One arginine stood out on the target, a sigma factor from an unclassified Micromonospora, possibly just one domain of it. It projected from a helical, arginine-rich surface, and the starting antibody Fv surrounded it with two acidic side chains, a proline and a phenylalanine. All the structures and binding effects here came from calculation, and none from experiment.

The target: MTYEEFADMRLAPLLRYAVMLTGDPHQAQDLVQEAMVRVQLNWRRVARADSPERYVRRMLTNLAQWVAQHPGQVNPVR

The starting Fv: VH: EVKLEESGGGLVQPGGSMKLSCAASGFPFLIAPMDWVRQSPEKGLEWVAEIFIIDDEVAIHYAESVKGRFTVSRDDSKSSVYLQMNSLRAEDTGIYYCSGISNLYWGQGTLVTVSA VL: QVVLTQSPGIMSASPGEKVTITCSASSSVSPIYWFQQKPGTSPKLWIYSTSNLVSGVPARFRGSGSGTSYSLTISRMEAEDAATYYCQQQGSDTITFGGGTKLEIK

Modelled complex:
């Protein structure tokens, strides 16, 4: 499966998950955009996971938690 | 601000050992794939090793030129990556960079000189 | 192991001139990454996944290609673009870099 195929199938579910994590659609869009850049950069690693979507959900969870613990650091992954 | 800071470089004799450290800050380290990349005038940029986590397991790969001599490890509690270098050769001389997220982030490098 | 051959090894360009740097692979690869390095500094990721500019990279840069043939293009050379550029491929278990192209300003 290519990154492009993965993104086409999974972007909407991942955005819904990010809204659940953040409670804010705008913040969720920012998180998913940043996560998908990282996924694209690392596709050869992500594609080896049993579930690439589960891997990305873990990434979003860790990123959301990190942002929450570091208020005042605007967009630390960007 | 993302920061990667290498340390531990210096002068070492052939056959000797050295351990490099890389302290990471400014991003979620747990989910970050990490690499060591070295640079010399003779060989240019040369990937050395990677360490990442997939399916709750650690995955590690080495360049053939260092396999069996170098060991990469990570300590997530300290947001740090290490490179243990054994049986050093003159050809291992170079600037060693810590790099993260598929070479998106780079440290300033630490110089390793292997010379008699 | 995939070998990446960059061409030219060294080149000069005047301000405003179009620049093309090539990266040829010994076997089909996808995608290709590009790095910029200036003397005394670390490499910087410049273009990822063949054609995507890293945030902050000027729009005059473009990456393109497929299979065994890739290029980095600067539409109009600026003095600040003088640097060494490296291509890279990422295989399953290995990463390899091209030998670099040193781009100088005339």
């Amino acid at each position: 499966m290519t990154y492009e195929e993965f993104a086409d199938m999974r972007l909407a579910p991942l955005l819904r998950y990010a809204v659940m994590l953040t409670g804010d659609p705008h913040q969720a869009q920012d998180l998913v955009q940043e996560a998908m850049v990282r996924v694209q950069l690392n596709w050869r690693r992500v594609a080896r996971a049993d579930s690439p979507e589960r891997y990305v959900r873990r990434m979003l969870t860790n990123l959301a938690q990190w942002v929450a613990q570091h208020p005042g650091q605007v967009n630390p992954v960007r | 601000e993302v920061k990667l800071e290498e340390s531990g470089g210096g002068l070492v004799q052939p056959g000797g050992s050295m351990k490099l450290s890389c302290a990471a800050s400014g991003f979620p380290f747990l989910i970050a794939p990490m690499d060591w990349v070295r640079q010399s005038p003779e060989k240019g940029l040369e990937w050395v090793a990677e360490i990442f986590i997939i399916d709750d397991e650690v995955a590690i790969h080495y360049a053939e030129s260092v396999k069996g001599r170098f060991t990469v490890s990570r300590d997530d509690s300290k947001s740090s990556v290490y490179l243990q270098m054994n049986s050093l050769r003159a050809e291992d001389t170079g600037i060693y960079y810590c790099s993260g997220i598929s070479n998106l982030y780079w440290g300033q490098g630490t110089l390793v000189t292997v010379s008699a | 192991q995939v070998v990446l051959t960059q061409s030219p090894g060294i080149m000069s360009a005047s301000p405003g001139e179009k620049v093309t740097i090539t990266c040829s692979a010994s076997s089909s690869v996808s995608p290709i990454y590009w790095f910029q390095q200036k003397p005394g500094t670390s490499p910087k990721l410049w273009i990822y996944s063949t054609s995507n500019l890293v945030s902050g990279v000027p729009a005059r840069f473009r990456g393109s290609g497929s299979g065994t043939s890739y290029s980095l293009t600067i539409s109009r050379m600026e003095a600040e673009d003088a640097a060494t550029y490296y291509c890279q491929q990422q295989g399953s278990d290995t990463i390899t870099f091209g030998g670099g192209t040193k781009l100088e300003i005339k």

That arginine was R45. Binder residues carry HC or LC, for heavy or light chain, and unmarked residues are the target's. Numbering is sequential along each chain. Each round modified the incumbent, the best design so far.

Round one made HC F52Y/LC G91S. The phenylalanine had rested on R45, and the glycine's backbone had hydrogen-bonded to R44. Computed binding held level, so the starting design stayed. The tyrosine kept R45 and added a hydrogen bond to R48, while the serine only grazed R44, perhaps an even trade.

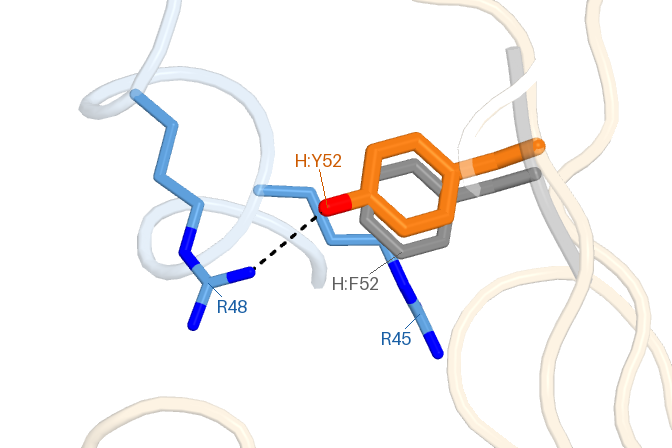
HC F52Y beside R45 and R48, with the old side chain gray, the new one orange and target residues blue. Each close-up shows one of several predicted models, with close polar atoms joined by dashes; the text follows the consensus of the predictions, so the two can differ.

Round two tried HC G26V/E50W, replacing a glycine that brushed W66 and a CDR-H2 glutamate salt-bridged to R44 and R45. Computed binding went down steeply, and no reliable pose emerged. A bulky, uncharged ring probably suited those arginines poorly, though the valine may have contributed.

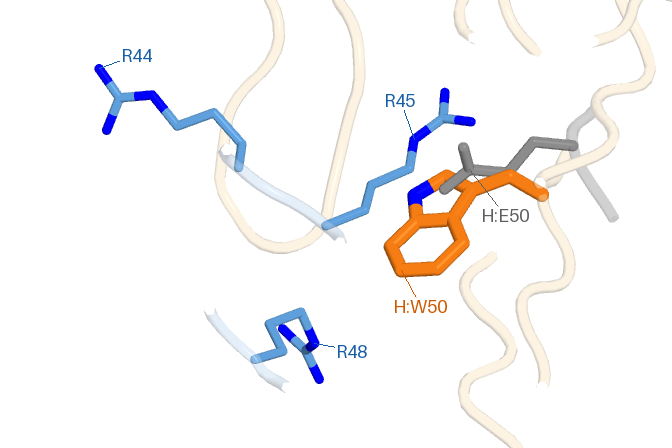
HC E50W with R44, R45 and R48.

HC P33L/LC S92I came next. The proline had lain against R45, and the serine's backbone had hydrogen-bonded to R44 and R48. The variant was far inferior by the score and could not be placed with confidence. Either larger side chain might have crowded the arginines.

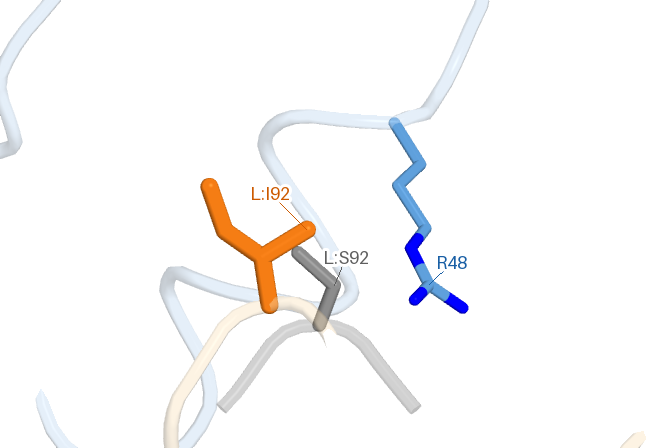
LC S92I near R48, overlaid on the incumbent's pose.

In round four, HC P28Y/I54Y put tyrosines where proline had met L63 and W66, and isoleucine had met A49 and Y55. Computed binding went down sharply. The pose was uncertain, possibly because one or both rings needed too much room.

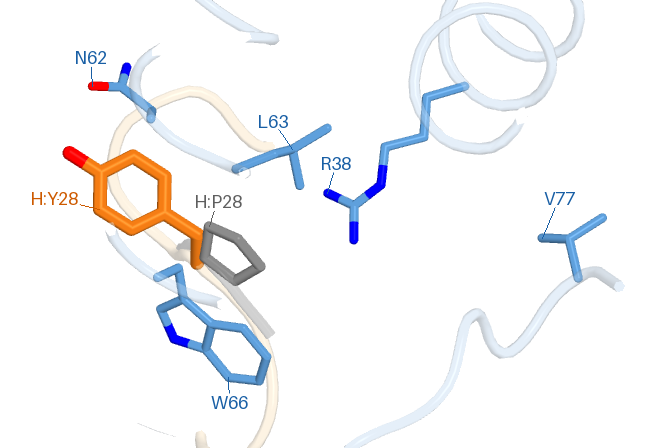
HC P28Y with N62, L63 and W66.

Round five, HC F52P/LC Y48V, changed the ring on R45 and a framework tyrosine that covered V37, Q40 and L41. By the score it was greatly inferior, with no dependable pose. Losing aromatic surface on both chains was a plausible cause, as was proline's constraint on the loop.

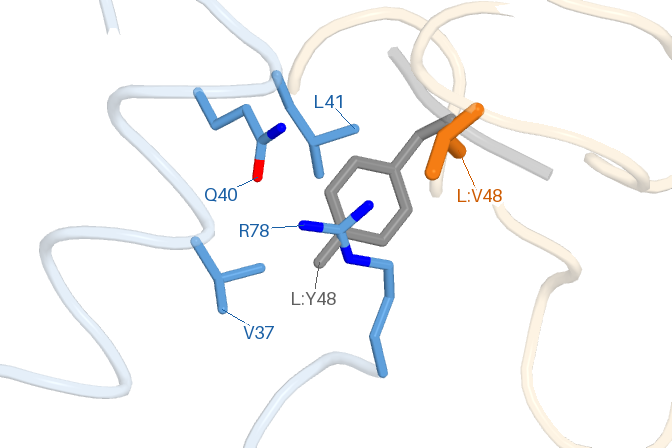
LC Y48V facing V37, Q40 and L41.

Round six combined HC I54Y/LC S92G, at the isoleucine on A49 and Y55 and the serine whose backbone met R44 and R48. Computed binding went far down, again without a trustworthy pose. Two setbacks with HC I54Y cast suspicion on that tyrosine, but LC S92 had also been replaced in two.

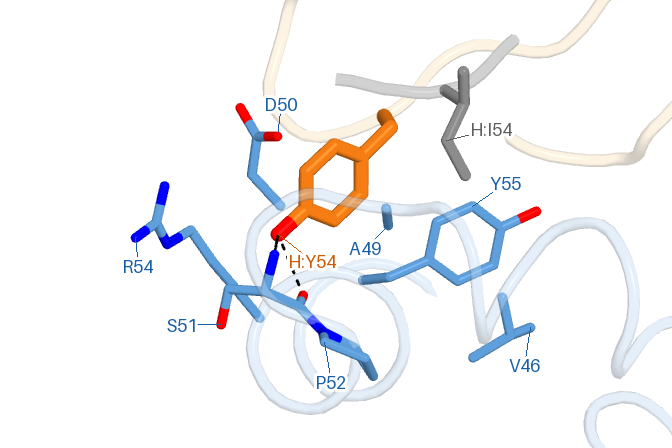
HC I54Y among A49, D50, R54 and Y55.

HC F27I/P28R followed in CDR-H1, where the phenylalanine had skimmed R38 and W66 and the proline had sat on L63 and W66. This pair was inferior by the score. The isoleucine made no stable contact, the arginine lay on N62 and W66, and HC L104 lost L41. Giving up nonpolar contact with L63 may have mattered.

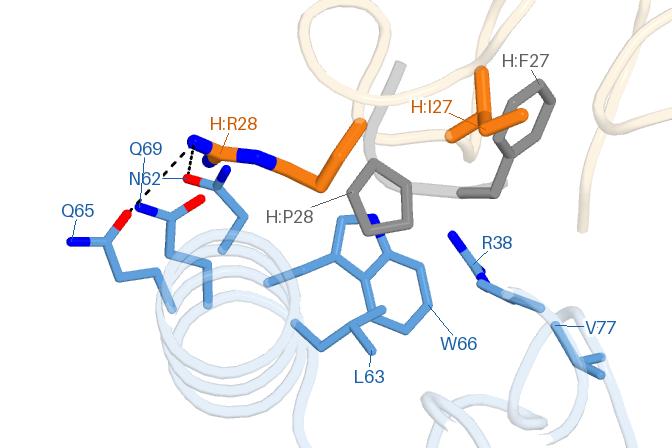
HC F27I/P28R with R38, N62, L63 and W66.

Round eight made HC F52L/LC N52R, replacing the ring against R45 and an asparagine at the edge of Q40. Computed binding went down heavily, leaving no credible pose. Leucine lacks a flat face for an arginine to lie on, and added positive charge may also have hurt here.

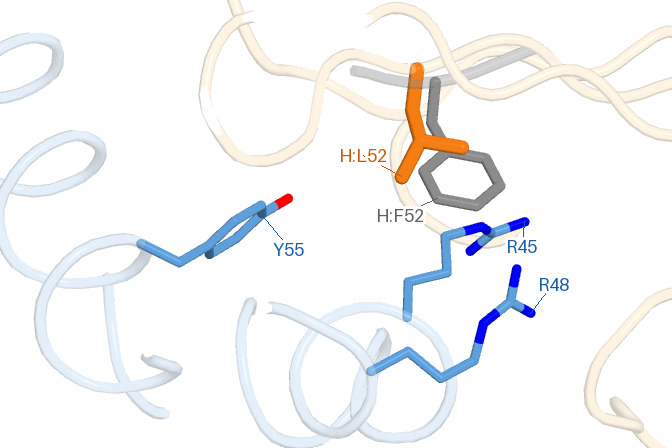
HC F52L with R45, R48 and Y55.

In round nine, HC S102Q/LC Y33F altered two residues hydrogen-bonded to the backbone of L41, with the serine also packed against that leucine. Computed binding scarcely moved, and the incumbent remained. The glutamine still touched L41 but bonded to R45, and the phenylalanine only brushed L41. HC I31 gained L63 while HC L104 lost L41, so the changes may have balanced.

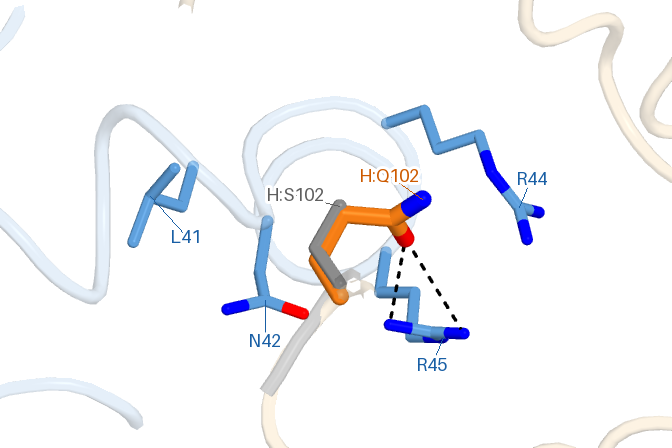
HC S102Q with L41 and R45.

Round ten made HC E50D alone, shortening the acid paired with R44 and R45. Computed binding went down. Both salt bridges survived, so the contacts did not explain the loss, though glutamate's longer reach may have allowed better geometry.

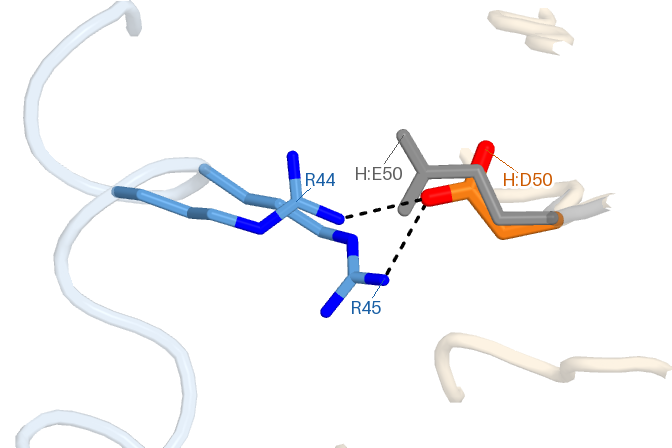
HC E50D with R44 and R45.

Round eleven tried HC E57K/LC N52T. The glutamate had no lasting target contact, and the asparagine just reached Q40. Superior by the score, this became the incumbent. The lysine also made no lasting contact and the threonine still only grazed Q40, leaving the gain unexplained.

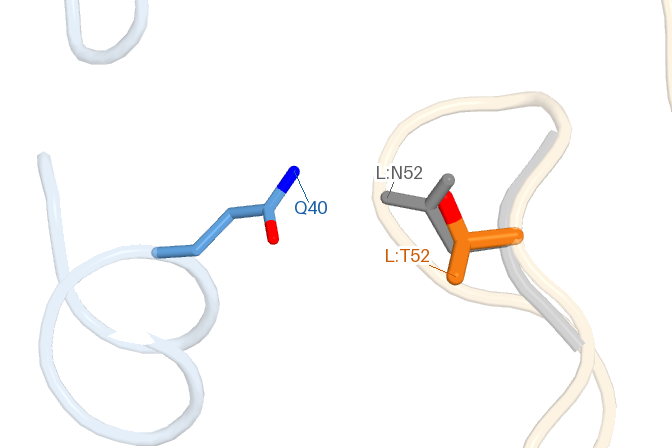
LC N52T beside Q40.

Round twelve, LC Y33I/Y48N, replaced one tyrosine bonded to the L41 backbone and another lying across Q40 and L41. Computed binding went a long way down, and the pose was unresolved. Since phenylalanine had been tolerated at LC position 33, the lost rings probably mattered more than that hydroxyl.

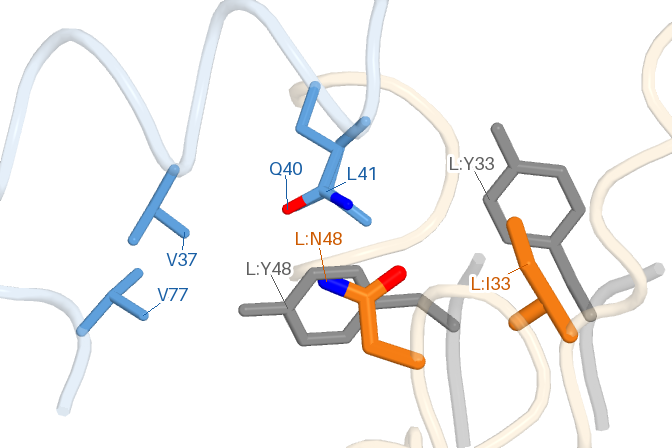
LC Y33I/Y48N around Q40 and L41.

HC I54T/LC I95M then changed two isoleucines, the first against R48, A49 and Y55, the second against R44. The score was about even, and neither substitution was kept. Threonine made only faint contact with A49 and Y55, while methionine held R44. Gains elsewhere, including a salt bridge from HC D55 to R54, may have compensated.

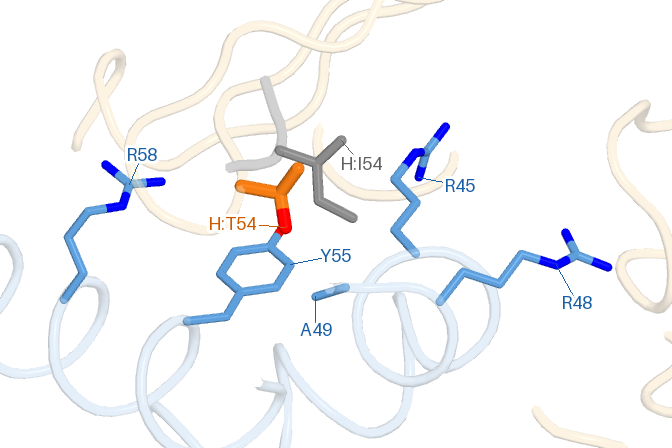
HC I54T with R48, A49 and Y55.

Round fourteen made HC F27R/P33S, where the phenylalanine had glanced off W66 and the proline had pressed on R45. The result was inferior by the score. The serine hydrogen-bonded to R45, and the arginine packed on W66 and formed a salt bridge with E34, but also approached R38. That like-charge pairing, or packing lost at N62, R48 and Q40, may have outweighed the gains.

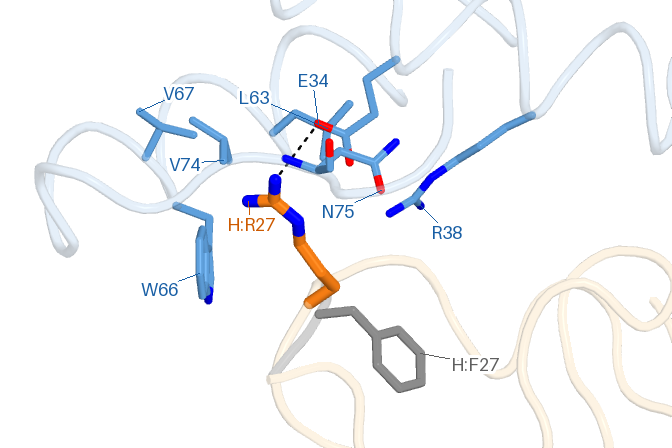
HC F27R with E34, R38 and W66.

Round fifteen introduced HC A32S/F52Y, at an alanine without steady contact and the phenylalanine on R45. Computed binding went up, and both were carried forward. The serine lightly touched R38, and the tyrosine again kept R45 while bonding to R48. That bond was an attractive explanation, but the tyrosine was never tested alone and had only tied in round one.

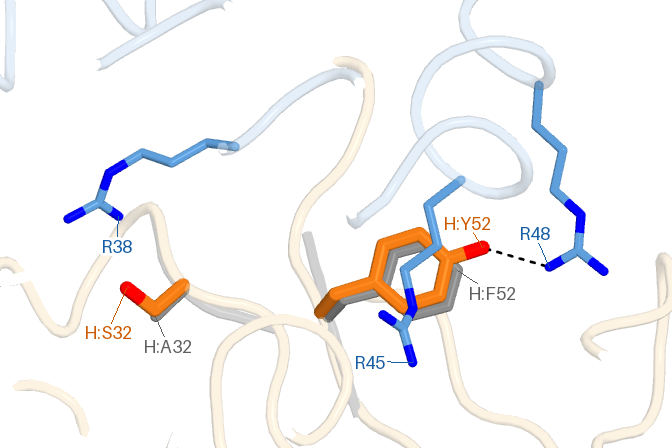
HC A32S/F52Y with R38, R45 and R48.

Round sixteen made HC I101T, at a CDR-H3 isoleucine packed against R38. Computed binding went up, giving a new incumbent. The threonine only skimmed R38, L41 and N42, HC D55 regained its salt bridge with R54, and LC Q90 lost its packing on R44. A smaller, polar side chain may have settled more easily beside the charged R38.

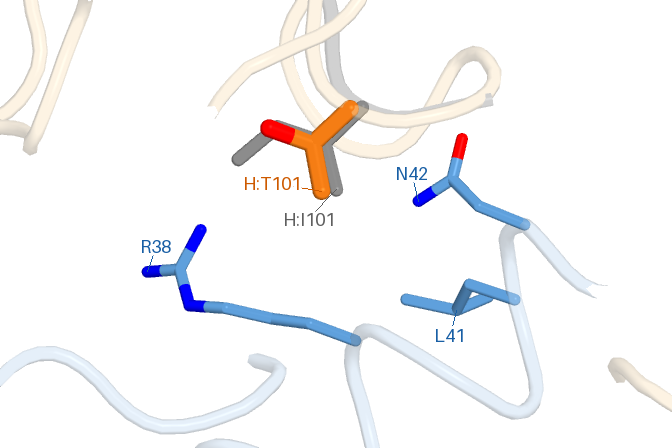
HC I101T with R38, L41 and N42.

Round seventeen tried LC P31S/G91S, at two positions then without steady target contact. Computed binding was essentially unchanged, and the incumbent stood. LC S31 stayed out of contact, while LC S91 made a backbone hydrogen bond to R44, which neighboring residues also engaged. Lost contacts with R54, V77 and Q40 may have canceled that benefit.

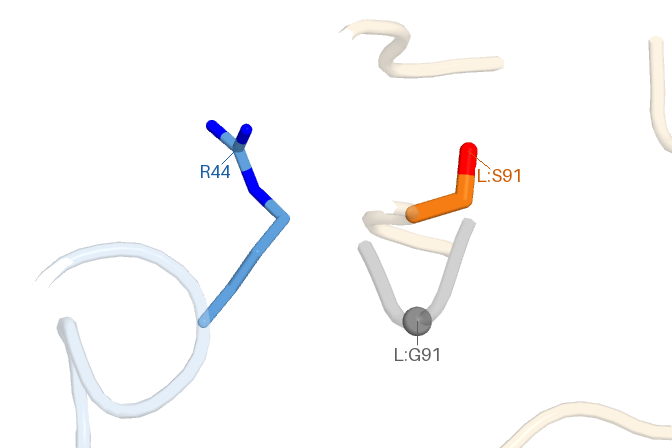
LC G91S near R44, with the earlier binder overlaid on the new pose.

The best design overall was therefore the one from round sixteen, carrying HC A32S/F52Y/E57K/I101T and LC N52T. It was far superior to the start by the score, although its predicted interface was only moderately confident.

Its sequence: VH: EVKLEESGGGLVQPGGSMKLSCAASGFPFLISPMDWVRQSPEKGLEWVAEIYIIDDKVAIHYAESVKGRFTVSRDDSKSSVYLQMNSLRAEDTGIYYCSGTSNLYWGQGTLVTVSA VL: QVVLTQSPGIMSASPGEKVTITCSASSSVSPIYWFQQKPGTSPKLWIYSTSTLVSGVPARFRGSGSGTSYSLTISRMEAEDAATYYCQQQGSDTITFGGGTKLEIK

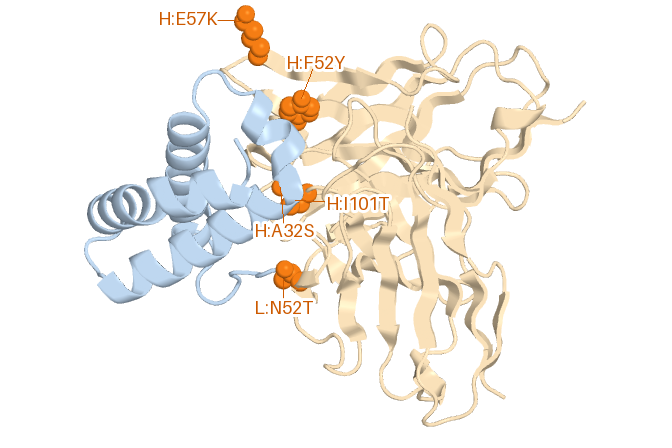
The whole final complex, with the target pale blue, the binder pale orange and side chains that differ from the start as orange spheres.

So what did this target want? The predictions favored acids facing its arginines: HC D35 at R45, and HC E50 at R44, R45 and R48, where glutamate did better than aspartate. HC D55 and HC D56 met R54 and R58, though neither was varied. They also favored an aromatic ring on R45 at HC position 52, with tyrosine reaching R48 as well, and aromatic cover for Q40 and L41 from LC Y33 and LC Y48. Compact nonpolar residues served elsewhere, with HC P28 on L63 and W66, HC P33 on R45 and HC I54 on A49 and Y55, where threonine was also tolerated. Beside R38, threonine was preferred to isoleucine at HC position 101.

The predictions argued against stripping away those rings, putting bulky aromatics at HC positions 28, 50 or 54, replacing LC S92, or adding arginine at HC positions 27 or 28. Those warnings all came from paired substitutions, so they applied most firmly to the combinations tried.